An arginine on the C-terminal helix of ribose 1,5-bisphosphate phosphokinase PhnN, from Pseudomonadota, marked the site addressed by this antibody Fv. Beside it lay hydrophobic side chains and a strand whose backbone was open to hydrogen bonding. Every structure and every verdict on binding here came from prediction, and none from measurement.

Target sequence: MSEIATMAQGEAGAIGPGRLVLVVGPSGAGKDTLLQLAQAACIDDHDVVFPRRVVTRESSAAEDNIAMSPDEFRRGIDHGDFAVHWDAHGHSYALPLEINDDIRAGRAVVVNVSRTVIAALRQAYANVVVVAITAPPDVLAQRLAARARHSDGNIAERLSRSVEDASAQADVTILNAGSADYHSRQLVRVIRNESWRE

Starting Fv: VH: EVQLVQSGAEVKKPGSSVKVSCKASGYTFTDAYIHWVRQAPGQGLEWIGEILPKFDITNYNQKFKDRATLTVDKSTSTAYMELSSLRSEDTAVYYCARREPRSKSPSPLDIWGQGTLVTVSS VL: DIQMTQSPSSVSASVGDRVTITCKASQGNRDYLAWYQQKPGKSPKLLIYAGGTLQSGVPSRFSDSGSGTDFTLTISSLQPEDFATYFCQQRSGIIFTFGGGTKVEIK

Predicted complex (target, then binder):
């Protein structure tokens, strides 16, 4: 059997040797909070980078994004300014092409992305780790219902499919059911690959 | 040959704890989850939790989160499940099982240990 | 929590019979369903996963089907080694939930 589509370091087009750590999971799972805590814990680690995403929507207080108008975003696509881009819920998102400088330097790049771009990123980068963050189903359903004030009628169905799809694509799953501090330390262990070095 | 070999049967009193071991061989221990599943006599299977040895990340069935502790010893490729505050209804065969993460399809419990009978009686 | 209801709880059958086992979930997706076989005194053995993929070494007489929340394991022509208890299992996020089991016995 040929290798799974994990591109080896040194194949044409596969960018490395740094690790691309993709954080995915449903809205309401606490991804942004865990990322903020992990970033704080890694503040003195010069080999770990938390780049800002490019977005066309207004960012929440828990997010640190690069805002663009839809027209600016389209021009960015046309000029090749993004490593990857995707659309969700009427907005556009991208990772700046500059993350490639960090990856080529051997740094770990940690970013929240849509599960829809996981496959493309695994093909483009030599070393990808996908971390799915979820919460207990009751908690997740409650949080999503509170946030999705439109169309409550199919939240359970959408939640079930989203959770299953994210988990199926992940190398690591973190159930964010305890303290954010505790689970951020789990995320930091993945980011630093510390157990691998024992 | 991939194997999971568990520790022997145990008889315990209510209120005590048990620690079951599961020694893995034939694959890279750190690359796959170890799950714990129990089966009461004549009953079905009940999931307890999972541990990913590479990062020491555990996830538990809510029913067991306050009594079960999953750990690993990477140097011996051995996983452990400890269950505390034992009751008679904890009498069961406890299995460990392997799950390899997959990027393209949901992965199953593909290799199982032989099981460890834990009997809780006064 | 996902509830899994498996029926029948037992079935008596003869070699050569077609045996059908049903598993109903409170919610679910066939892609996340697995089926296991367990012989007396032995650990479970994986049969089918991921929407109908047969585990290596499992005979083609085993198949599954289903949509929505209703799933079926079929043994097309029962063999002597197939007398065992069968469990369905569904994964929802990180939670693994098993059906109650169906014992297939000699008639």
């Amino acid at each position: 059997m040929s290798e799974i589509a994990t591109m080896a370091q040194g194949e044409a087009g596969a960018i490395g040797p740094g690790r691309l750590v993709l954080v995915v999971g449903p809205s309401g799972a606490g991804k942004d909070t865990l990322l903020q805590l992990a970033q704080a814990a890694c503040i003195d680690d010069h080999d770990v980078v938390f780049p800002r995403r490019v977005v066309t929507r207004e960012s929440s207080a828990a997010e640190d994004n690069i805002a663009m108008s839809p027209d600016e975003f389209r021009r960015g696509i046309d000029h090749g300014d993004f490593a990857v881009h995707w659309d969700a819920h009427g907005h556009s998102y991208a990772l700046p092409l500059e993350i490639n400088d960090d990856i080529r330097a051997g740094r770990a790049v940690v970013v929240n992305v849509s599960r829809t771009v996981i496959a493309a990123l695994r093909q483009a980068y030599a070393n990808v780790v996908v971390v799915a963050i979820t919460a207990p189903p009751d908690v997740l359903a409650q949080r999503l219902a509170a946030r999705a004030r439109h169309s409550d009628g199919n939240i359970a169905e959408r939640l079930s499919r989203s959770v299953e799809d994210a988990s199926a694509q992940a190398d690591v799953t973190i159930l964010n059911a305890g303290s954010a501090d505790y689970h951020s330390r789990q995320l930091v262990r993945v980011i630093r690959n510390e157990s691998w070095r024992e | 040959e991939v194997q999971l070999v568990q520790s022997g049967a145990e008889v315990k009193k209510p209120g005590s704890s048990v620690k079951v071991s599961c020694k893995a061989s034939g694959y890279t221990f750190t690359d796959a989850y170890i799950h714990w599943v129990r089966q009461a006599p004549g009953q079905g299977l009940e999931w307890i939790g999972e541990i990913l040895p590479k990062f020491d990340i555990t996830n538990y069935n809510q029913k067991f989160k306050d009594r079960a502790t999953l750990t690993v010893d990477k140097s011996t490729s051995t996983a452990y499940m400890e269950l505390s505050s034992l009751r008679s209804e904890d009498t069961a065969v406890y299995y460990c099982a392997r799950r390899e993460p997959r990027s393209k399809s949901p992965s199953p419990l593909d290799i199982w240990g032989q099981g460890t009978l834990v009997t809780v009686s006064s | 929590d996902i509830q899994m209801t498996q029926s029948p709880s037992s079935v008596s059958a003869s070699v050569g019979d077609r045996v059908t086992i049903t598993c109903k979930a409170s919610q679910g997706n066939r892609d996340y369903l697995a089926w296991y076989q367990q012989k007396p005194g032995k650990s479970p053995k994986l049969l089918i996963y991921a929407g109908g993929t047969l585990q290596s070494g499992v005979p083609s007489r085993f198949s599954d089907s289903g949509s929505g929340t209703d799933f079926t394991l079929t043994i097309s022509s029962l063999q002597p080694e197939d007398f065992a208890t069968y469990f369905c299992q569904q994964r929802s996020g990180i939670i693994f939930t098993f059906g109650g089991g169906t014992k297939v016995e000699i008639k």

Binder residues carry H: or L: for the heavy or light chain, and target residues have no prefix. Numbering is sequential along each chain and follows no antibody scheme.

In the starting model, CDR-H2 covered that arginine, R189. H:F55 lay against V172, R189, V190 and N193, H:I57 rested on I174 and Q186, and the backbones of H:F55 and H:D56 hydrogen-bonded to R189. Along the strand, H:Y33 and H:N59 bonded to the target backbone, while L:I94 met T173 and L175. L:Y32 and L:S92 reached E164. Each round was compared with the parent, meaning the best design up to that point.

Round 1 combined H:I57A in CDR-H2 with H:S103Y in CDR-H3, and the predicted effect was strongly negative. The isoleucine had leaned on I174 and Q186, whereas the serine had only grazed A168. The variant could not be placed reliably on the target. Alanine may have left too little hydrophobic surface between strand and helix, although the bulky tyrosine could also have been responsible. Neither edit was kept.

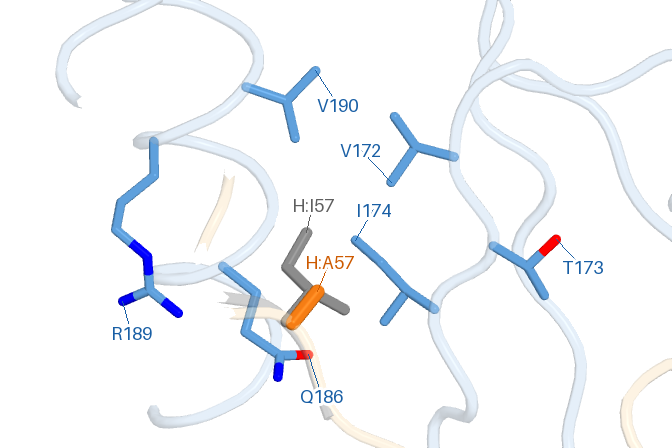
H:I57A is overlaid on the parent's pose near I174 and Q186, with the old side chain in gray, the new one in orange and target residues in blue. Throughout, dashed lines are the polar contacts of just the one model drawn; only those that persist from model to model count as bonds in the text.

In round 2, the CDR-H3 edits H:P101F and H:R102N gave a design predicted to bind more tightly. Proline had rested on D171 alone, and phenylalanine extended that contact to V172. H:102 stayed peripheral, exchanging light contact with A168, Q169 and A170 for light contact with D171. The pose shifted: H:Y33 moved its hydrogen bond from the backbone of T173 to that of D171, H:K54 settled against N193, and L:Y32 met Q169, while H:L52 left V172 and H:I57 left I174. An aromatic ring covering the valine was a plausible source of the gain, but the edits were not tested apart. This design became the parent.

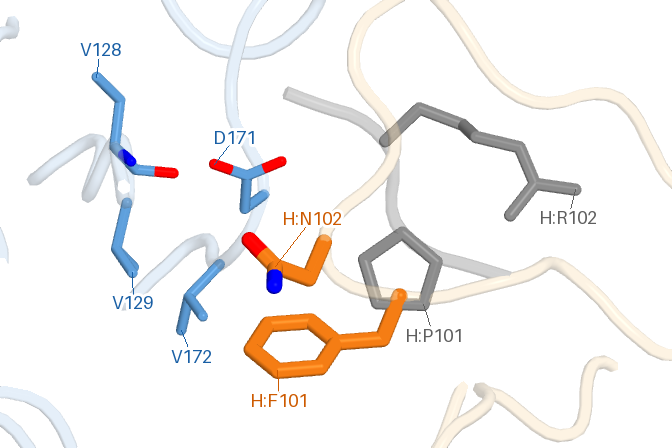
H:P101F and H:R102N appear with V128, V129, D171 and V172, with the old binder laid onto the new pose.

Round 3 paired H:N59P in CDR-H2 with L:I94V in CDR-L3 and was predicted to bind far more weakly. Both original residues had held T173, the asparagine by a hydrogen bond to its backbone and the isoleucine by packing. No dependable pose emerged afterwards. Proline has no side-chain amide to offer an exposed strand and also constrains its own backbone, which made it the likelier cause. The parent stayed.

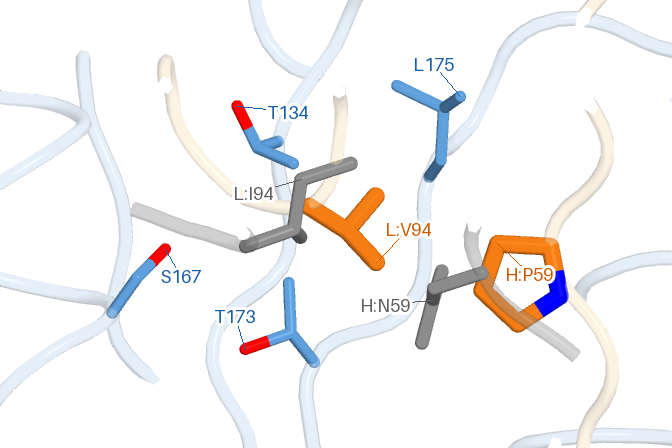
H:N59P and L:I94V are shown beside T134, S167, T173 and L175.

For H:K54T and H:K104D, tried in round 4, the predicted effect was negative and large. H:K54 had both packed against N193 and hydrogen-bonded to it, in the loop after the helix. H:K104, in CDR-H3, had merely brushed R122 and A126. The variant's placement was too uncertain to give new contacts. Threonine may have been too short to reach N193, though the pair also made the binder's charge considerably more negative. Both edits were dropped.

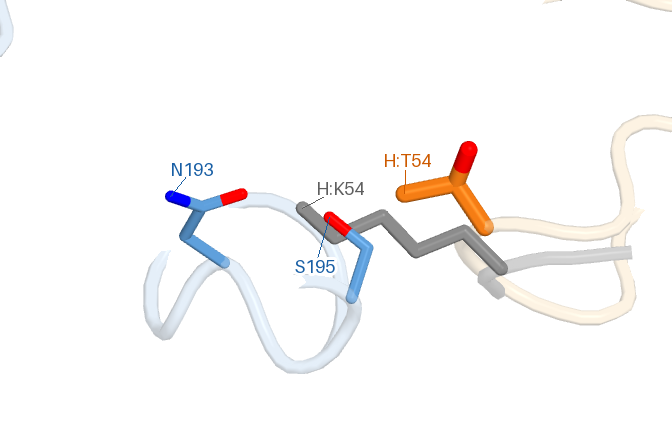
H:K54T is shown next to N193 and S195.

Round 5 introduced H:F55Y and L:G93S, leaving predicted binding about the same. Tyrosine kept the ring's contacts with R189, V190, N193 and E194, reached V172 and added a hydrogen bond to N193. In CDR-L3, a faint contact with S167 became a backbone hydrogen bond. The extra bonds brought no evident benefit, perhaps because exposed polar groups give up similar bonds to water. The parent was retained.

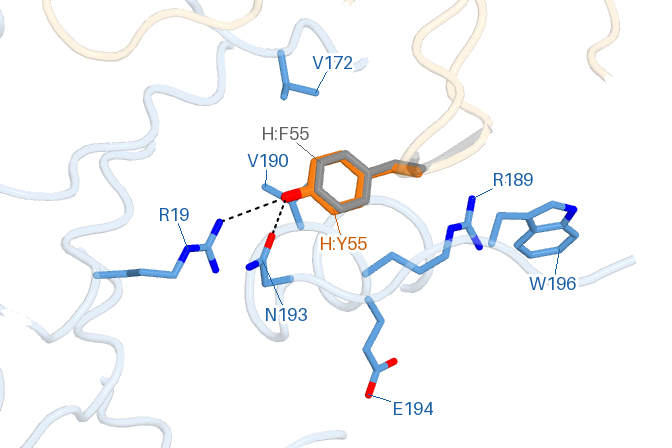
H:F55Y is drawn among V172, R189, V190, N193 and E194.

With H:R99A and L:G93Y in round 6, the predicted effect was neutral. The CDR-H3 arginine had only skimmed A170, and alanine made no lasting contact. The tyrosine spread across T134, A135, P137 and V163 and bonded to the backbone of A135, while its own backbone bonded to S167. These contacts did not explain the flat result, unless removing the arginine offset a gain. Neither edit went forward.

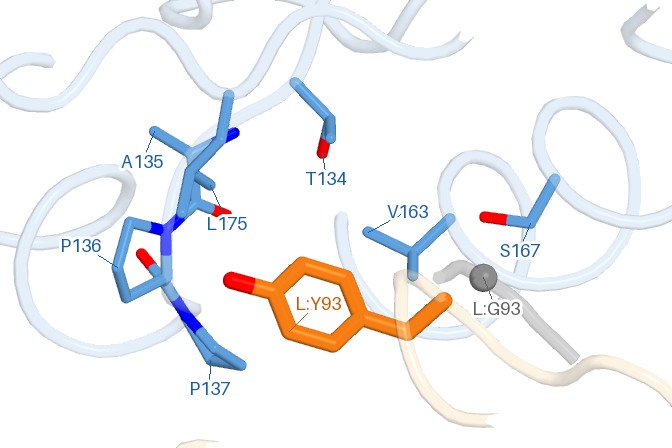
L:G93Y is shown with T134, A135, P137, V163 and S167.

Round 7 put H:K54T together with H:I57K, and the variant was predicted to bind much more weakly. In the parent these positions had engaged N193 and Q186, and without the original side chains no trustworthy pose was found. Lysine at H:57 would have brought a charge to a partly hydrophobic surface. However, H:K54T had also featured in round 4, so either edit could have done the damage. The parent was unchanged.

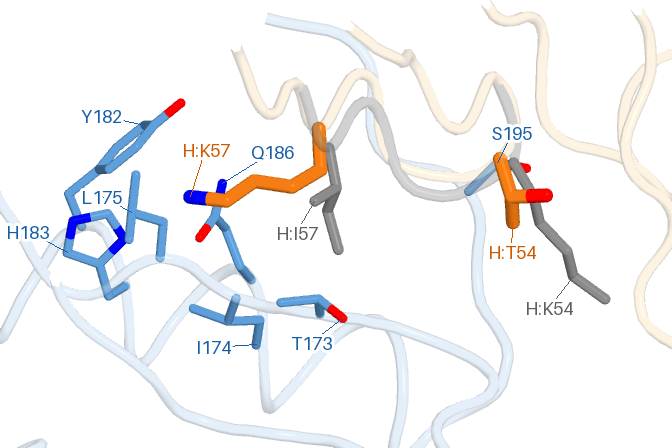
H:K54T and H:I57K are overlaid on the parent's pose near I174, L175, Y182, Q186 and S195.

Round 8 shortened two isoleucines, through H:I57V and L:I94V, with a negative predicted effect. H:V57 still met Q186 and also touched V172, L:V94 still met T173, and the backbone of H:D56 gained a bond to Q186. The contacts offered no clear reason for the loss, although smaller side chains may have packed less snugly. Because the pose survived with L:I94V present, this round strengthened the suspicion against proline in round 3. Both isoleucines were kept.

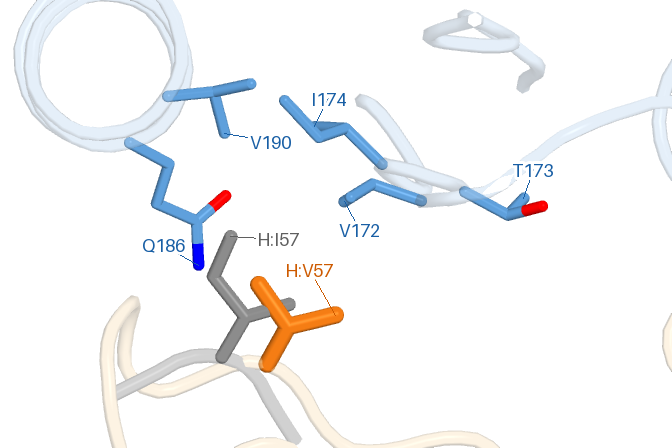
H:I57V is drawn with V172, T173, I174, Q186 and V190.

The round 9 design, carrying H:K104G and L:I95L, was predicted to bind more tightly. Lysine had lightly touched R122 and A126, and glycine remained just within reach of R122. L:95, in CDR-L3, made no persistent target contact with either side chain, so direct contacts did not account for the gain. Removing a positive charge near R122 or freeing the CDR-H3 backbone might have helped, as might an indirect effect of the leucine. Both edits passed into the new parent.

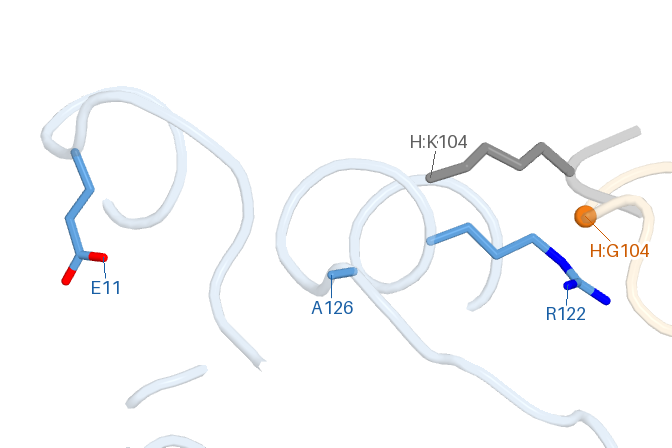
H:K104G is shown with E11, R122 and A126.

Round 10 made H:Y33F in CDR-H1 and H:P53L in CDR-H2, and the predicted effect was positive. Without its hydroxyl, H:33 lost the bond to the D171 backbone and only grazed D171 and V172. Leucine packed against W196, which proline had scarcely reached. Nearby, H:K54 gained contact with E194 and S195, and H:D56 left W196 and bonded to Y182, while H:F55 lost its E194 contact and its backbone bond to R189. Leucine suits the broad nonpolar face of a tryptophan, and this, with the rearranged loop contacts, may have outweighed the lost bonds. The variant became the parent.

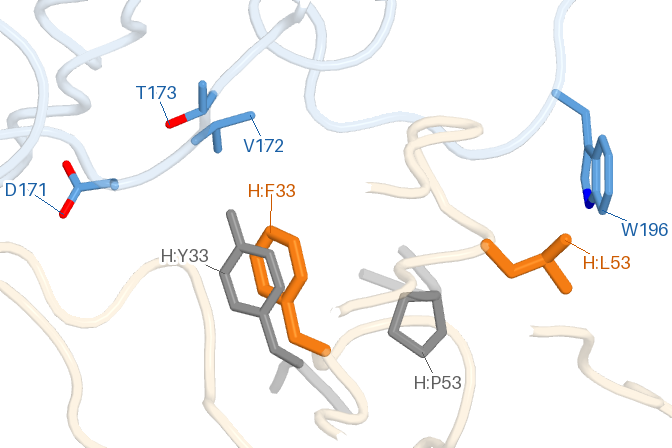
H:Y33F and H:P53L appear with D171, V172, T173 and W196.

H:L53P and H:F55Y followed in round 11, yielding a design predicted to bind more weakly. The restored proline again made only glancing contact with W196. Tyrosine bonded to N193 and recovered both E194 and the backbone bond to R189, but no longer covered V172. Among other shifts, H:D56 returned to W196 and lost its bond to Y182, and H:R99 lost one to the D171 backbone. Since H:F55Y had been tolerated in round 5, albeit in an earlier parent, removal of the leucine was the more probable cause. The edits were discarded.

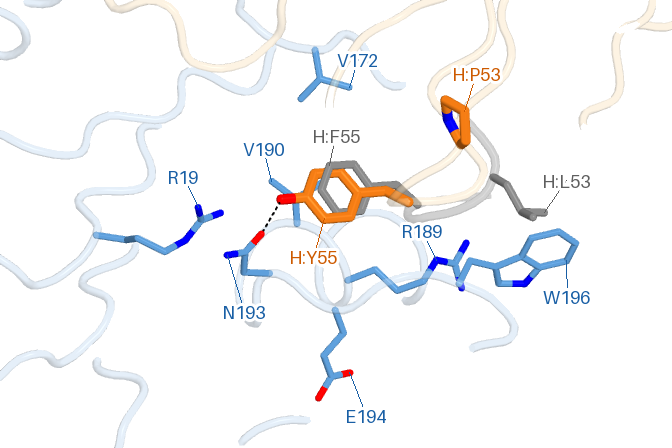
H:L53P and H:F55Y are drawn beside V172, R189, N193, E194 and W196.

Round 12 tested H:D56L with H:S105K, and predicted binding hardly moved. Aspartate had formed a salt bridge with R189 and a hydrogen bond with Y182. Leucine gave these up but lay against Y182 and W196 and kept the backbone bond to Q186. H:105 stayed at the fringe near R122, while H:I57 regained Q186 and the backbones of H:F55 and H:G104 bonded to R189 and R122, respectively. Nonpolar packing and these adjustments apparently compensated for the salt bridge. The parent remained in place.

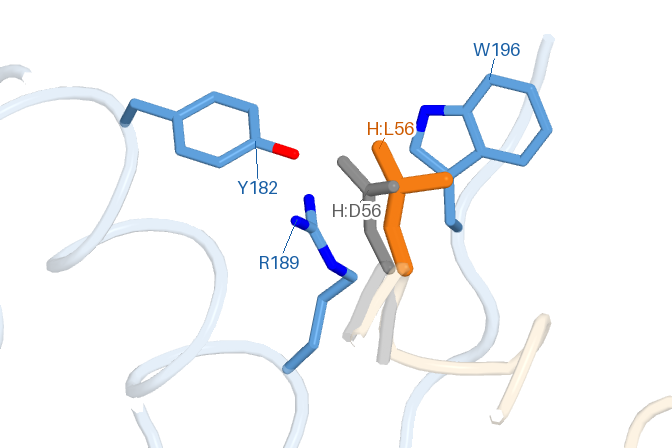
H:D56L is shown with Y182, R189 and W196.

In round 13, H:F55M and H:I57H had a strongly negative predicted effect. Phenylalanine had covered V172, R189, V190 and N193, with the isoleucine loosely adjoining the strand and Q186. The variant adopted a different pose, in which methionine met P17 and R104 and histidine bonded to E11 and R104. Replacing both the flat ring and its aliphatic neighbour probably spoiled the fit to the original site, though their shares could not be separated. Neither edit was adopted.

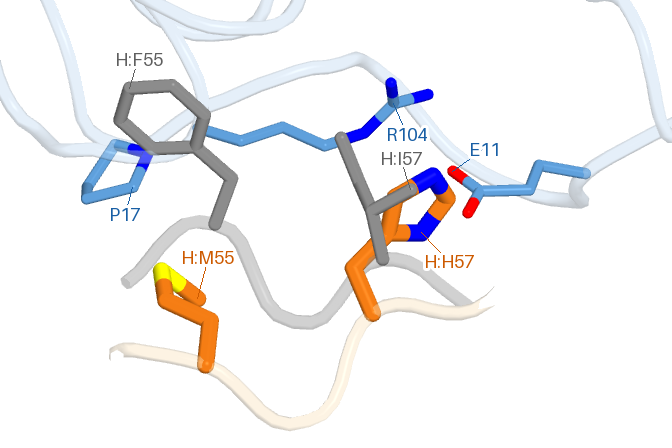
H:F55M and H:I57H appear near E11, P17 and R104, with the old binder laid onto the new pose.

Round 14 combined H:D56R and H:I57T, and this design was predicted to bind far more weakly. Aspartate had engaged Y182, Q186 and R189. In the different pose that resulted, arginine found no stable partner, and threonine left the isoleucine's place by the strand to skim G16 and R104. Repulsion from R189 was a reasonable explanation, as was the smaller, more polar side chain at H:57. The parent was kept.

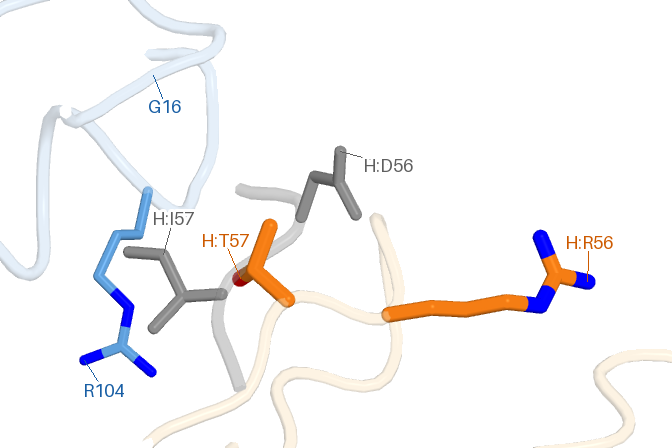
H:D56R and H:I57T appear near G16 and R104, with the old binder laid onto the new pose.

The best design overall came from round 10 and was predicted to bind far more tightly than the start, with a confidently modelled interface. It carried H:Y33F, H:P53L, H:P101F, H:R102N, H:K104G and L:I95L.

Final Fv: VH: EVQLVQSGAEVKKPGSSVKVSCKASGYTFTDAFIHWVRQAPGQGLEWIGEILLKFDITNYNQKFKDRATLTVDKSTSTAYMELSSLRSEDTAVYYCARREFNSGSPSPLDIWGQGTLVTVSS VL: DIQMTQSPSSVSASVGDRVTITCKASQGNRDYLAWYQQKPGKSPKLLIYAGGTLQSGVPSRFSDSGSGTDFTLTISSLQPEDFATYFCQQRSGILFTFGGGTKVEIK

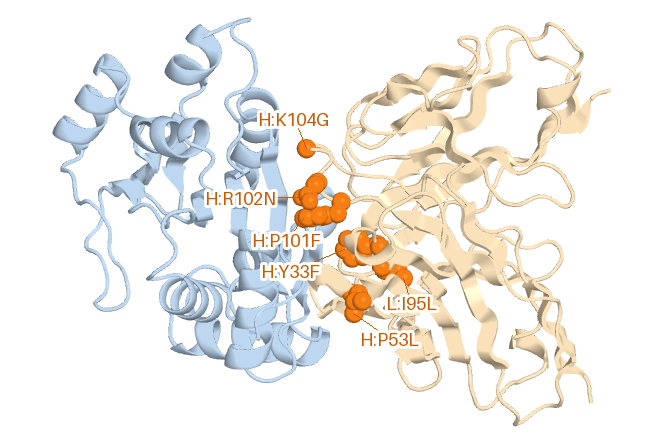
The whole final complex is shown with the target in pale blue, the binder in pale orange and side chains that differ from the start as orange spheres.

The predictions favored a binder whose CDR-H2 covered the C-terminal helix and the loop beyond it. That meant leucine at H:53 against W196, lysine at H:54 along N193 to S195, and phenylalanine or tyrosine at H:55 over R189 and V190. H:56 accepted either aspartate facing R189 or leucine against Y182 and W196. Isoleucine was preferred at H:57 despite its light final contacts, since every replacement fared worse, though always alongside another edit.

Along the strand, the predictions favored asparagine at H:59 bonding to the T173 backbone, phenylalanine at H:101 over V129, D171 and V172, and isoleucine at L:94 against T134 and L175. L:Y32 and L:R91 covered the neighbouring helix around A168, L:93 tolerated both small and large residues, and glycine suited H:104 near R122. The changes to avoid, all inferred from paired edits, were proline at H:53 or H:59, threonine at H:54, loss of the ring at H:55, arginine at H:56, and a smaller, polar or charged side chain at H:57.